# Designing a minibinder for a Ferrovibrio DUF3293 protein

The binder covers a surface of strands, bordered by a helix and several loops, on a DUF3293 domain-containing protein from Ferrovibrio.

Target sequence: MRGYRATTYAVTLPAKNHIDCEMLGLRLDENSPQADTFLKTVKAQSITCLNAWNPQSRVLNVTRNMAAHQRLRRDLAGYTALPHLGVPDRSTWRPEPGFAVLDLETEKAMALAQRHGQFGIVRYERGGIAELILTRLALK

Starting sequence of the 81-residue minibinder: SSKRLNNYQMSEGLFIAIEEVLEFLEKEGAPKELIAKVKEHLKRVKKLLEENGKTEEQRRRFSKSTFRKAFKHYFAVMNLV

Structure prediction before any mutation:
């Protein structure tokens, strides 16, 4: 799972001006003053990045990936979910959309990630660092 | 080892990703106004690629700022769908 460490976890922050979208980038094992400031402003404790794209790292067609993405969006109803994209440093570029979810409980995030065949989630708590949490699928 | 993609190549990837979303929306019979919005974002990314990547030298020097503009269009699309 070395690819997770060589990745920037991009989150689009809401902006009052629809022309100027602000972006937050998380890196594993690093703090993020920008994330801390955002979380304090919106009165949230954590950001959890997860997706449903290409389960088990197998490339699927767009119809299957979009269907999975939309199922995950529905599963996240009731949470604030921001657009998320993992941006690998060195691998063949193929965007994998996902969600950066405020105050999603770790147990629920892990259950959703496992349901969607994902090997891990990235979680950032205010004042901490971005951490990778591997699913049971990745540990097998 | 694989080569790291430059900003132009990553922006091409974003263009292709929006095309795939558009194909999905058309196949599923999505509302006409949603399809039109996605088409507008696709057009703007195409314009960024064409205006800033006409030559190999321009593609090699394709700026991070221009890539970020393409990235914002992609996120706008994904926020709509």
């Amino acid at each position: 799972m070395r690819g997770y460490r060589a990745t920037t976890y991009a989150v689009t922050l809401p902006a009052k001006n629809h022309i100027d979208c602000e972006m937050l980038g998380l890196r594993l094992d690093e703090n993020s003053p920008q994330a801390d400031t955002f979380l304090k402003t919106v009165k949230a404790q954590s950001i959890t990045c997860l997706n449903a794209w290409n389960p088990q790292s197998r490339v699927l067609n767009v119809t299957r990936n979009m269907a999975a993405h939309q199922r995950l969006r529905r599963d996240l109803a009731g949470y604030t979910a921001l657009p998320h994209l993992g941006v690998p440093d060195r691998s063949t570029w193929r965007p994998e959309p996902g969600f950066a979810v405020l105050d999603l409980e770790t147990e629920k995030a892990m259950a959703l990630a496992q349901r969607h065949g994902q090997f891990g989630i990235v979680r950032y708590e205010r004042g901490g660092i971005a951490e990778l949490i591997l699913t049971r699928l990745a540990l097998k | 080892s694989s080569k790291r993609l430059n900003n132009y190549q990553m922006s091409e990837g974003l263009f292709i990703a929006i095309e795939e979303v558009l194909e999905f929306l058309e196949k599923e019979g999505a509302p006409k106004e949603l399809i039109a919005k996605v088409k507008e974002h696709l057009k703007r990314v195409k314009k960024l690629l064409e205006e800033n990547g006409k030559t190999e030298e321009q593609r090699r020097r394709f700026s991070k700022s221009t890539f970020r503009k393409a990235f914002k269009h992609y996120f706008a699309v994904m926020n709509l769908v």

At the outset, the binder's fourth helix lays Phe71, Lys72, Tyr74 and Phe75 across the target's strands. Binder Phe24, Met78 and Val81 meet the target's helix, and binder Glu20 forms a salt bridge with target Arg94.

All structures and outcomes here are computed predictions, and none has been confirmed by experiment. Each mutant is made from, and compared with, the baseline, meaning the best binder so far.

## The first helix and its neighbours

Would changing leucine 5 to phenylalanine, glutamate 20 to phenylalanine and tyrosine 74 to arginine make the binder better? Probably not; the prediction is worse. In the baseline, Leu5 has no stable partner, Glu20 pairs with target Arg94, and Tyr74 rests on target Leu85. The mutant cannot be placed reliably, and the loss cannot be pinned on any one edit.

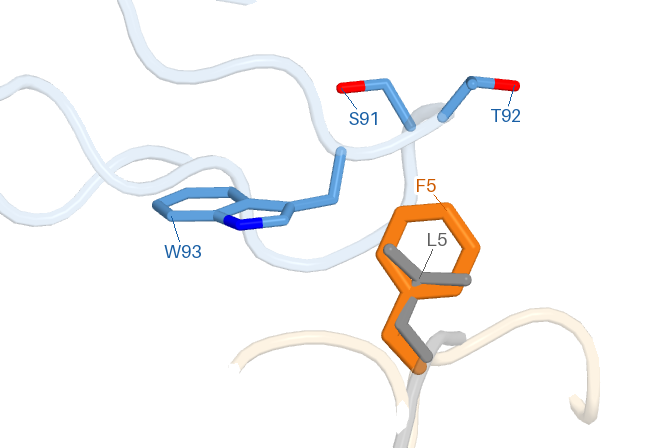
Leucine 5 to phenylalanine, overlaid on the baseline pose, with the old side chain gray, the new one orange, and target Ser91, Thr92 and Trp93 blue. These views use one predicted model apiece and draw its polar contacts as dashes; the text counts only contacts that most of the models share.

How is binding affected by methionine 10 to arginine? Hardly at all, as modelled. Met10 makes no lasting contact, whereas Arg10 lies against target Val87 and Trp93. The added contact brings no clear benefit, so methionine stays.

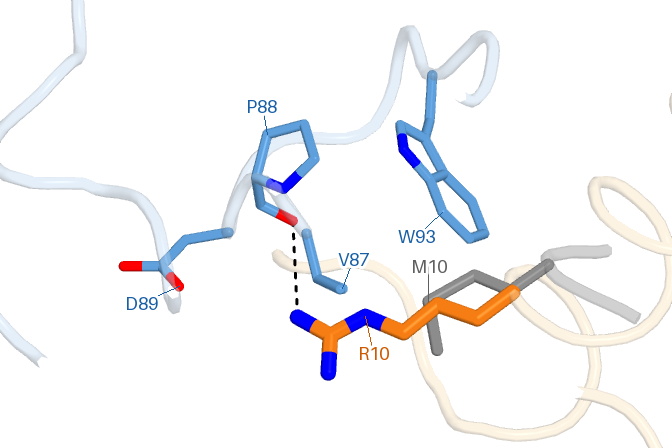
Methionine 10 to arginine, beside target Val87 and Trp93.

How does alanine 17 to proline alter the way the binder recognises the target? Predicted recognition is about the same. Ala17 has no regular partner, and Pro17 only grazes target Arg94. Proline often strains a helix, but no penalty is evident here.

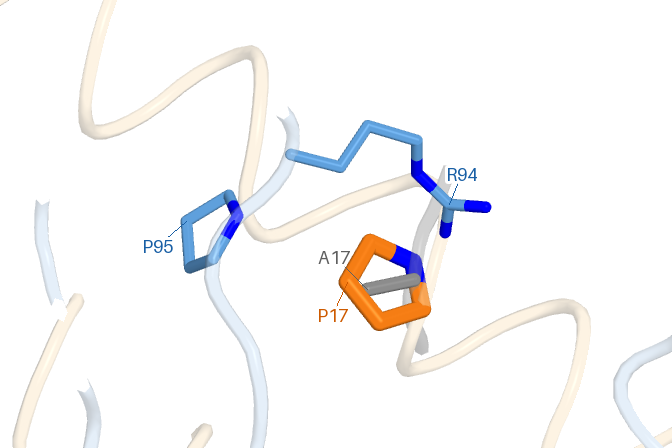
Alanine 17 to proline, near target Arg94 and Pro95.

Is the effect of leucine 14 to lysine on affinity enhancing, neutral or detrimental? Detrimental, by prediction. Leu14 just brushes target Leu85, yet with lysine the binder has no dependable placement. A charge may be unwelcome beside this nonpolar patch, or may disturb the binder's own packing.

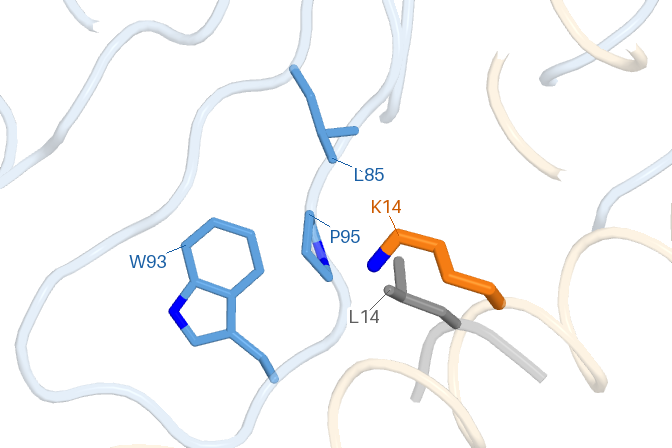
Leucine 14 to lysine, with target Leu85, Trp93 and Pro95.

Would tyrosine 74 to phenylalanine improve the binder? Probably not; it looks unchanged in the prediction. Tyr74 sits on target Leu85, and Phe74 keeps that contact while also reaching target Pro97. The hydroxyl therefore seems dispensable in this baseline, though tyrosine is retained.

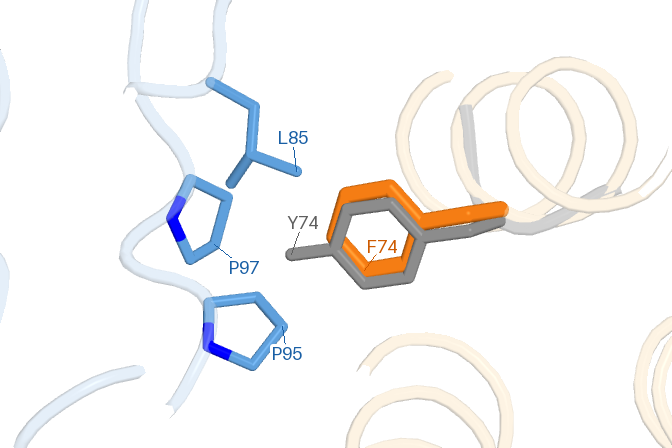
Tyrosine 74 to phenylalanine, beside target Leu85 and Pro97.

What does serine 2 to tryptophan do to binding? Very little is expected to change. Ser2, in the binder's opening loop, holds nothing consistently, while Trp2 leans on target Ala6 and Arg90. Extra bulk at this edge apparently earns little.

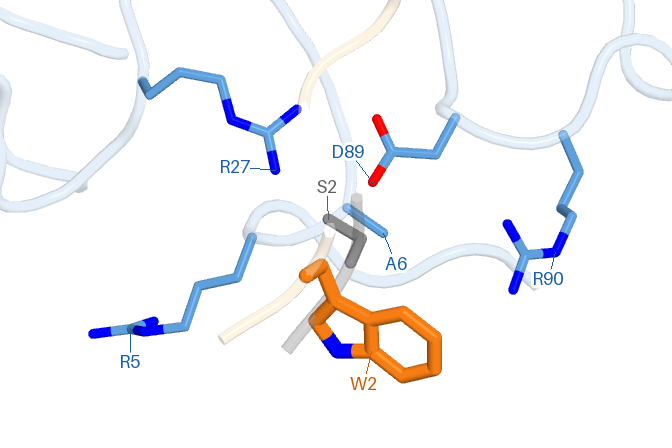
Serine 2 to tryptophan near target Ala6 and Arg90, with the old binder overlaid on the new pose.

How do leucine 5 to valine, methionine 10 to arginine and glutamate 20 to methionine alter recognition? It stays much the same in the model. Val5 and Arg10, at previously unengaged positions, meet target Asp89 and Val87 respectively. Met20 trades the salt bridge to target Arg94 for nonpolar contact with target Trp53, Pro95 and Pro97. Gains and losses may cancel, and the starting design remains the baseline.

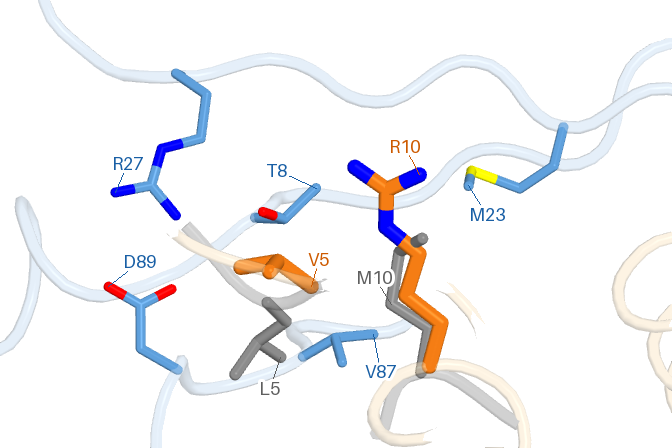
Leucine 5 to valine and methionine 10 to arginine near target Val87 and Asp89, with the old binder overlaid on the new pose.

## The fourth helix and the target's strands

Is arginine 68 to asparagine enhancing, neutral or detrimental for affinity? Strongly enhancing, by prediction, and this mutant becomes the baseline. Arg68 has no settled contact, whereas Asn68 fits against target Glu22 and hydrogen bonds to the backbone of target Met23. A short amide probably suits this exposed stretch of strand better than a long, flexible charge. Elsewhere, binder Ser2 gains packing and a hydrogen bond with target Asp89, and binder Met10 reaches target Thr8.

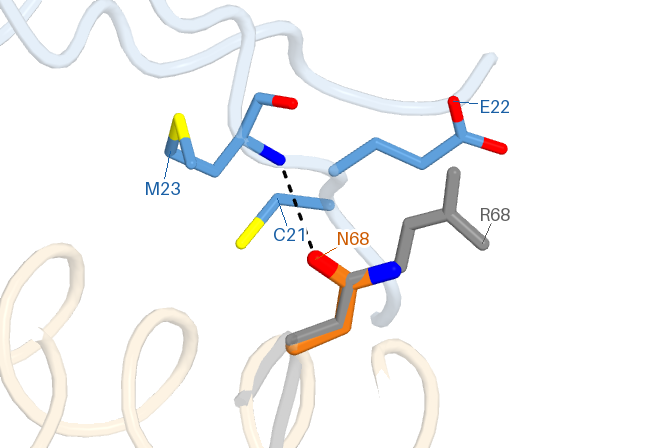
Arginine 68 to asparagine near target Glu22 and Met23, with the old binder overlaid on the new pose.

Would serine 2 to lysine, glutamate 28 to glutamine and tyrosine 74 to tryptophan make a better binder? Probably not; it is predicted to be far worse. In the baseline, Ser2 bonds to target Asp89, Glu28 skims target Thr63, and Tyr74 now hydrogen bonds to the backbone of target His84 as well as covering target Leu85. No trustworthy arrangement emerges for the mutant, and the edits' separate effects are unknown.

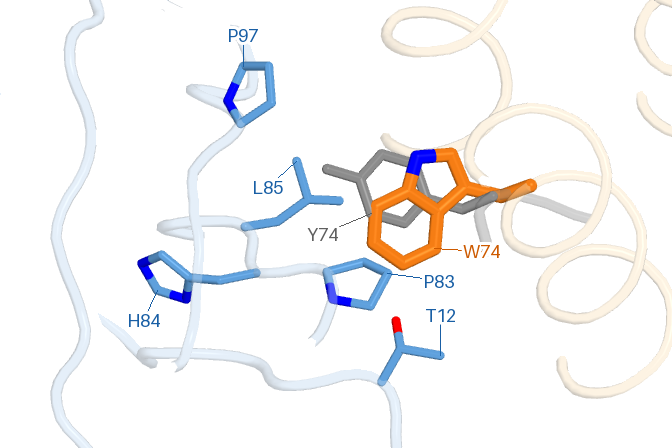
Tyrosine 74 to tryptophan, with target Pro83, His84 and Leu85.

How is binding affected by tyrosine 74 to valine alone? Very negatively, as computed, leaving the binder's position uncertain. Valine is probably too short to replace the ring on target Leu85, and its side chain cannot hydrogen bond to target His84. Since phenylalanine is tolerated in the starting design, the ring may be the greater loss.

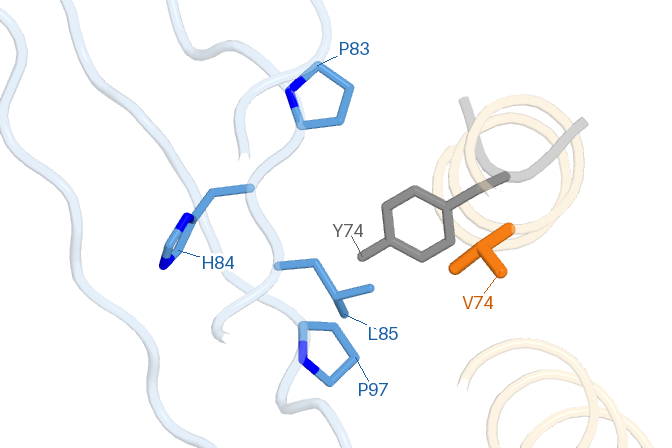
Tyrosine 74 to valine, with target His84, Leu85 and Pro97.

How does methionine 78 to serine alter recognition? Modelled recognition worsens sharply. Met78 nestles against target His69 and Pro83, while Ser78 offers only a backbone hydrogen bond to target Arg73. Binder Asn68 also loses its bond to target Met23, and new contacts from binder Leu5 and Met10 do not compensate. A long nonpolar side chain seems needed where the target's helix meets its strands.

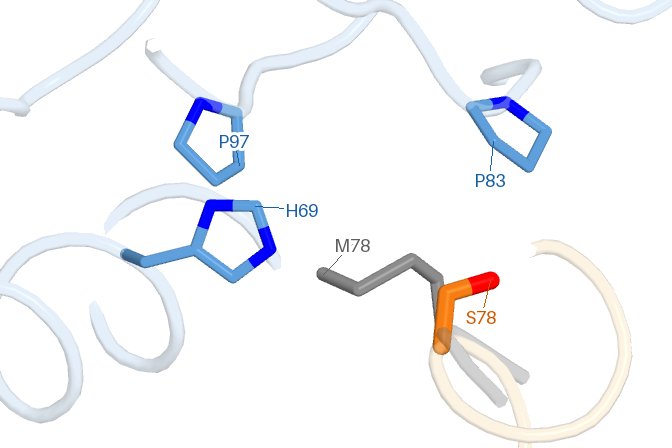
Methionine 78 to serine, beside target His69 and Pro83.

Does lysine 64 to tyrosine raise affinity, leave it alone or lower it? It lowers predicted affinity greatly. Lys64 lightly touches target Met23 and Gln34, whereas Tyr64 hydrogen bonds to the Met23 backbone. Meanwhile, binder Asn68 comes off target Glu22, and binder Ser2 releases target Asp89. The ring may win its bond at the expense of the wider fit.

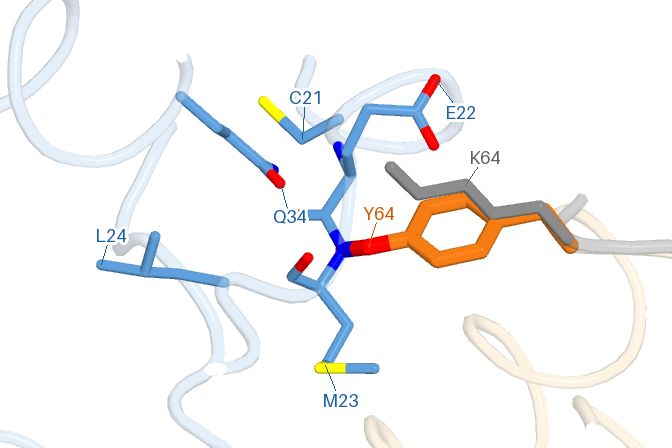
Lysine 64 to tyrosine, with target Glu22, Met23 and Gln34.

## The target's loops and the middle of the interface

Would glutamate 20 to aspartate make the binder better? Probably, yes; the prediction improves, and Asp20 joins Asn68 in the baseline. Glu20 both lies against target Arg94 and forms a salt bridge with it, while Asp20 keeps just the bridge. The contacts do not explain the gain, though a shorter side chain may give up less freedom on pairing.

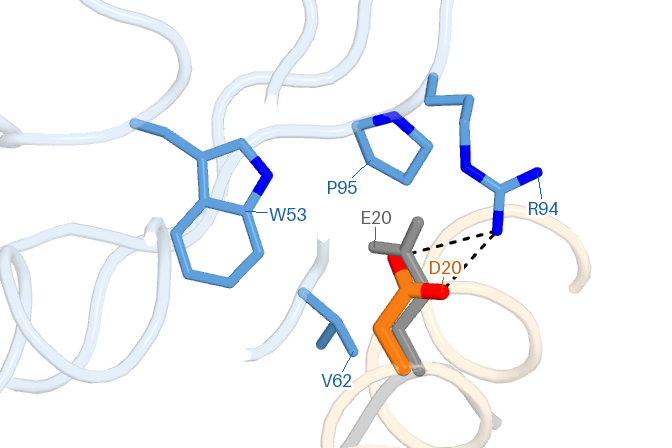
Glutamate 20 to aspartate, near target Val62 and Arg94.

How does binding respond to arginine 4 to proline, aspartate 20 to glutamate and phenylalanine 71 to leucine? It is predicted to suffer badly, and the binder shifts. Pro4 touches target Arg90 in place of Arg4's salt bridge to target Glu30, and Glu20 meets target Val62 instead of pairing with Arg94. Phe71 spans target Ala10, Val11, Thr12, Glu22 and Met23, of which Leu71 keeps only Met23. Each loss could contribute.

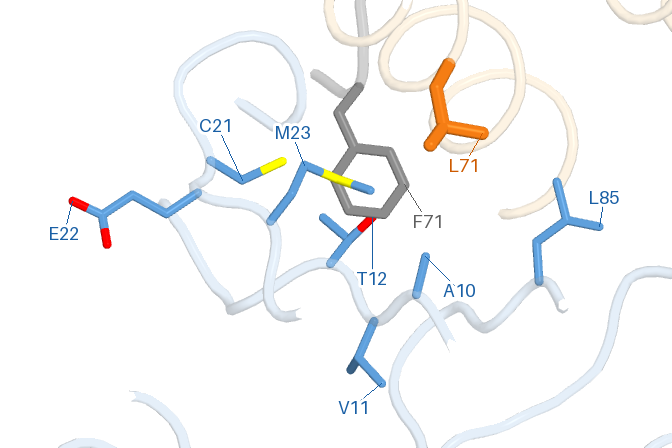
Phenylalanine 71 to leucine, with target Ala10, Thr12 and Met23.

How do lysine 3 to arginine, lysine 27 to arginine and phenylalanine 71 to tyrosine change recognition? It becomes much worse in the model. Like the lysines, the arginines make only glancing contacts, around target Asp89 and Val62 respectively. Tyr71 hydrogen bonds to target Thr12 and rests on it, but gives up the rest of phenylalanine's broad footprint. The hydroxyl may pull the ring out of place, although this edit is not tested alone.

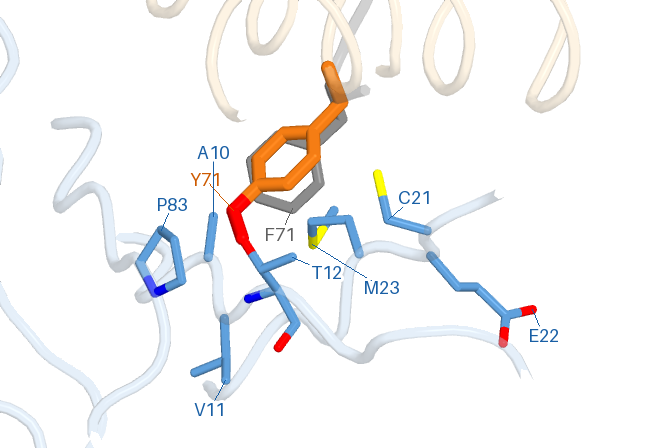
Phenylalanine 71 to tyrosine, with target Ala10, Thr12 and Met23.

Are serine 2 to arginine, alanine 17 to isoleucine and tyrosine 74 to valine together enhancing, neutral or detrimental? Highly detrimental to computed affinity, with the binder displaced. Ile17 extends alanine's contact with target Leu85 to Pro95 and Pro97. However, Arg2 loses serine's hold on target Asp89, and Val74 loses tyrosine's on target His84 and Leu85. Val74 is a likely contributor, given its effect alone.

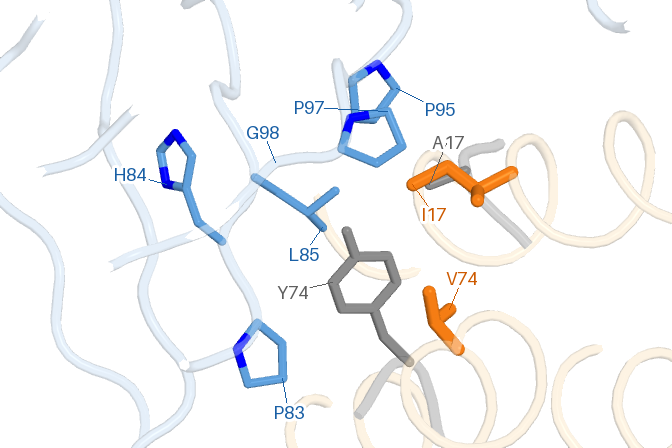
Tyrosine 74 to valine and alanine 17 to isoleucine, with target His84, Leu85, Pro95 and Pro97.

## The binder's opening loop and the nearby strands

Would lysine 3 to histidine, leucine 5 to tyrosine and isoleucine 16 to tryptophan help the binder? Probably not; the prediction is far poorer. Lys3 only skirts target Asp89, while His3 settles on it and makes a backbone hydrogen bond to target Arg27. Position 5 moves from target Val87 and Asp89 to Thr8, and position 16 from target Pro95 to Ser91. Binder Ser2 also loses its hydrogen bond, suggesting that the edits together unsettle this edge.

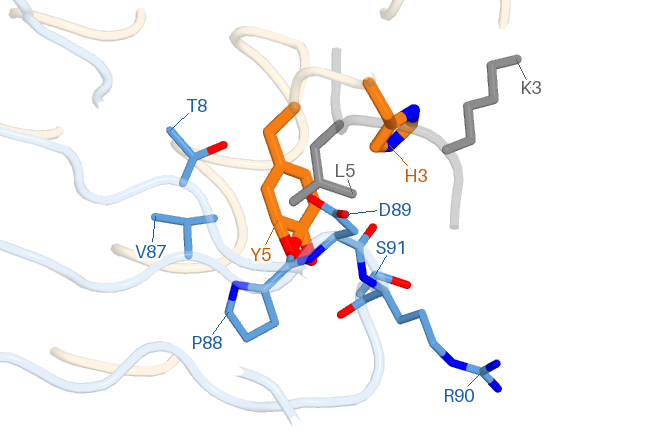
Leucine 5 to tyrosine and lysine 3 to histidine, near target Thr8, Val87 and Asp89.

How is binding affected by methionine 10 to leucine, leucine 14 to valine and phenylalanine 67 to arginine? Very positively, as predicted, and all three edits enter the baseline. Leu10 keeps methionine's contacts with target Thr8 and Val87 and adds Met23. Val14 draws back from target Leu85, and Arg67 lies on target Met23 as phenylalanine does.

Elsewhere, binder Lys72 gains a hydrogen bond to the backbone of target Ile19, and binder Tyr74 reaches target Pro83, although binder Ser2 loses its bond and Phe71 some packing. The helices may seat better overall, but no single edit can take the credit.

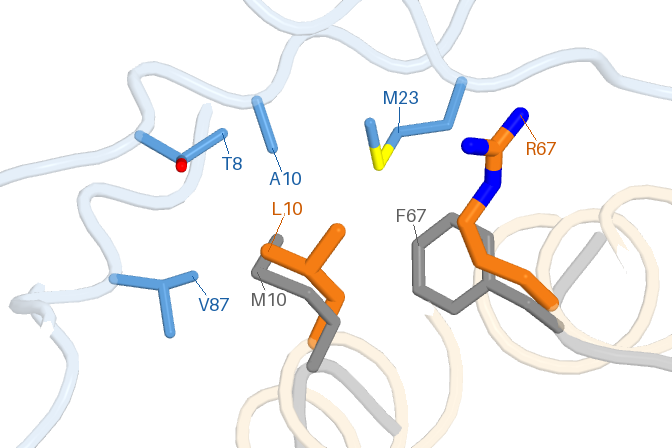
Methionine 10 to leucine and phenylalanine 67 to arginine, with target Thr8, Met23 and Val87.

How does arginine 4 to lysine alter recognition? Predicted recognition is essentially unchanged, so arginine stays. Arg4 forms a salt bridge with target Glu30 but lies against the similarly charged target Arg27. Lys4 still touches Arg27, with neither the bridge nor the close approach of like charges, and binder Ser2 regains its bond to target Asp89. These changes plausibly balance.

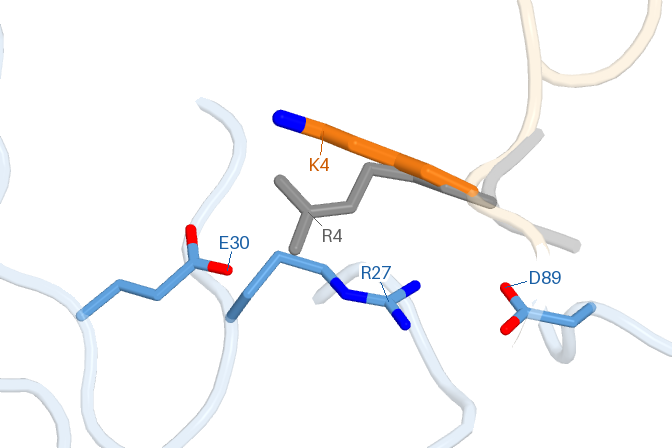
Arginine 4 to lysine, with target Arg27, Glu30 and Asp89.

## The whole interface

The best design overall is predicted to be far better than the start. It carries methionine 10 to leucine, leucine 14 to valine, glutamate 20 to aspartate, phenylalanine 67 to arginine and arginine 68 to asparagine.

Its sequence: SSKRLNNYQLSEGVFIAIEDVLEFLEKEGAPKELIAKVKEHLKRVKKLLEENGKTEEQRRRFSKSTRNKAFKHYFAVMNLV

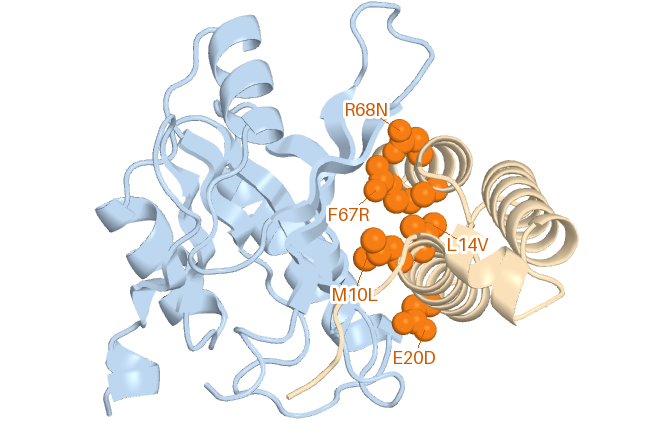
The final complex, with the target pale blue, the binder pale orange and side chains that differ from the start as orange spheres.

What does this target want from a binder? The predictions favor a fourth helix with a broad nonpolar face: phenylalanine at 71 over target Ala10 and Met23, a tyrosine-sized ring at 74 over target Leu85, and methionine at 78 against target His69 and Pro83. Binder Phe24 and Phe75 also pack widely, though neither is varied here.

Around that face, the predictions favor short polar side chains with specific partners: asparagine at 68 for the backbone of target Met23, and aspartate at 20 for target Arg94. Binder Leu10, Val14 and Arg67 are favored as a set.

They argue against small side chains at 74 or 78, lysine at 14 and tyrosine at 64. Replacing Phe71 also looks risky, although that evidence comes only from combined edits. Added contacts at the rim bring little predicted benefit by themselves, and a new hydrogen bond appears a poor trade when it costs established packing.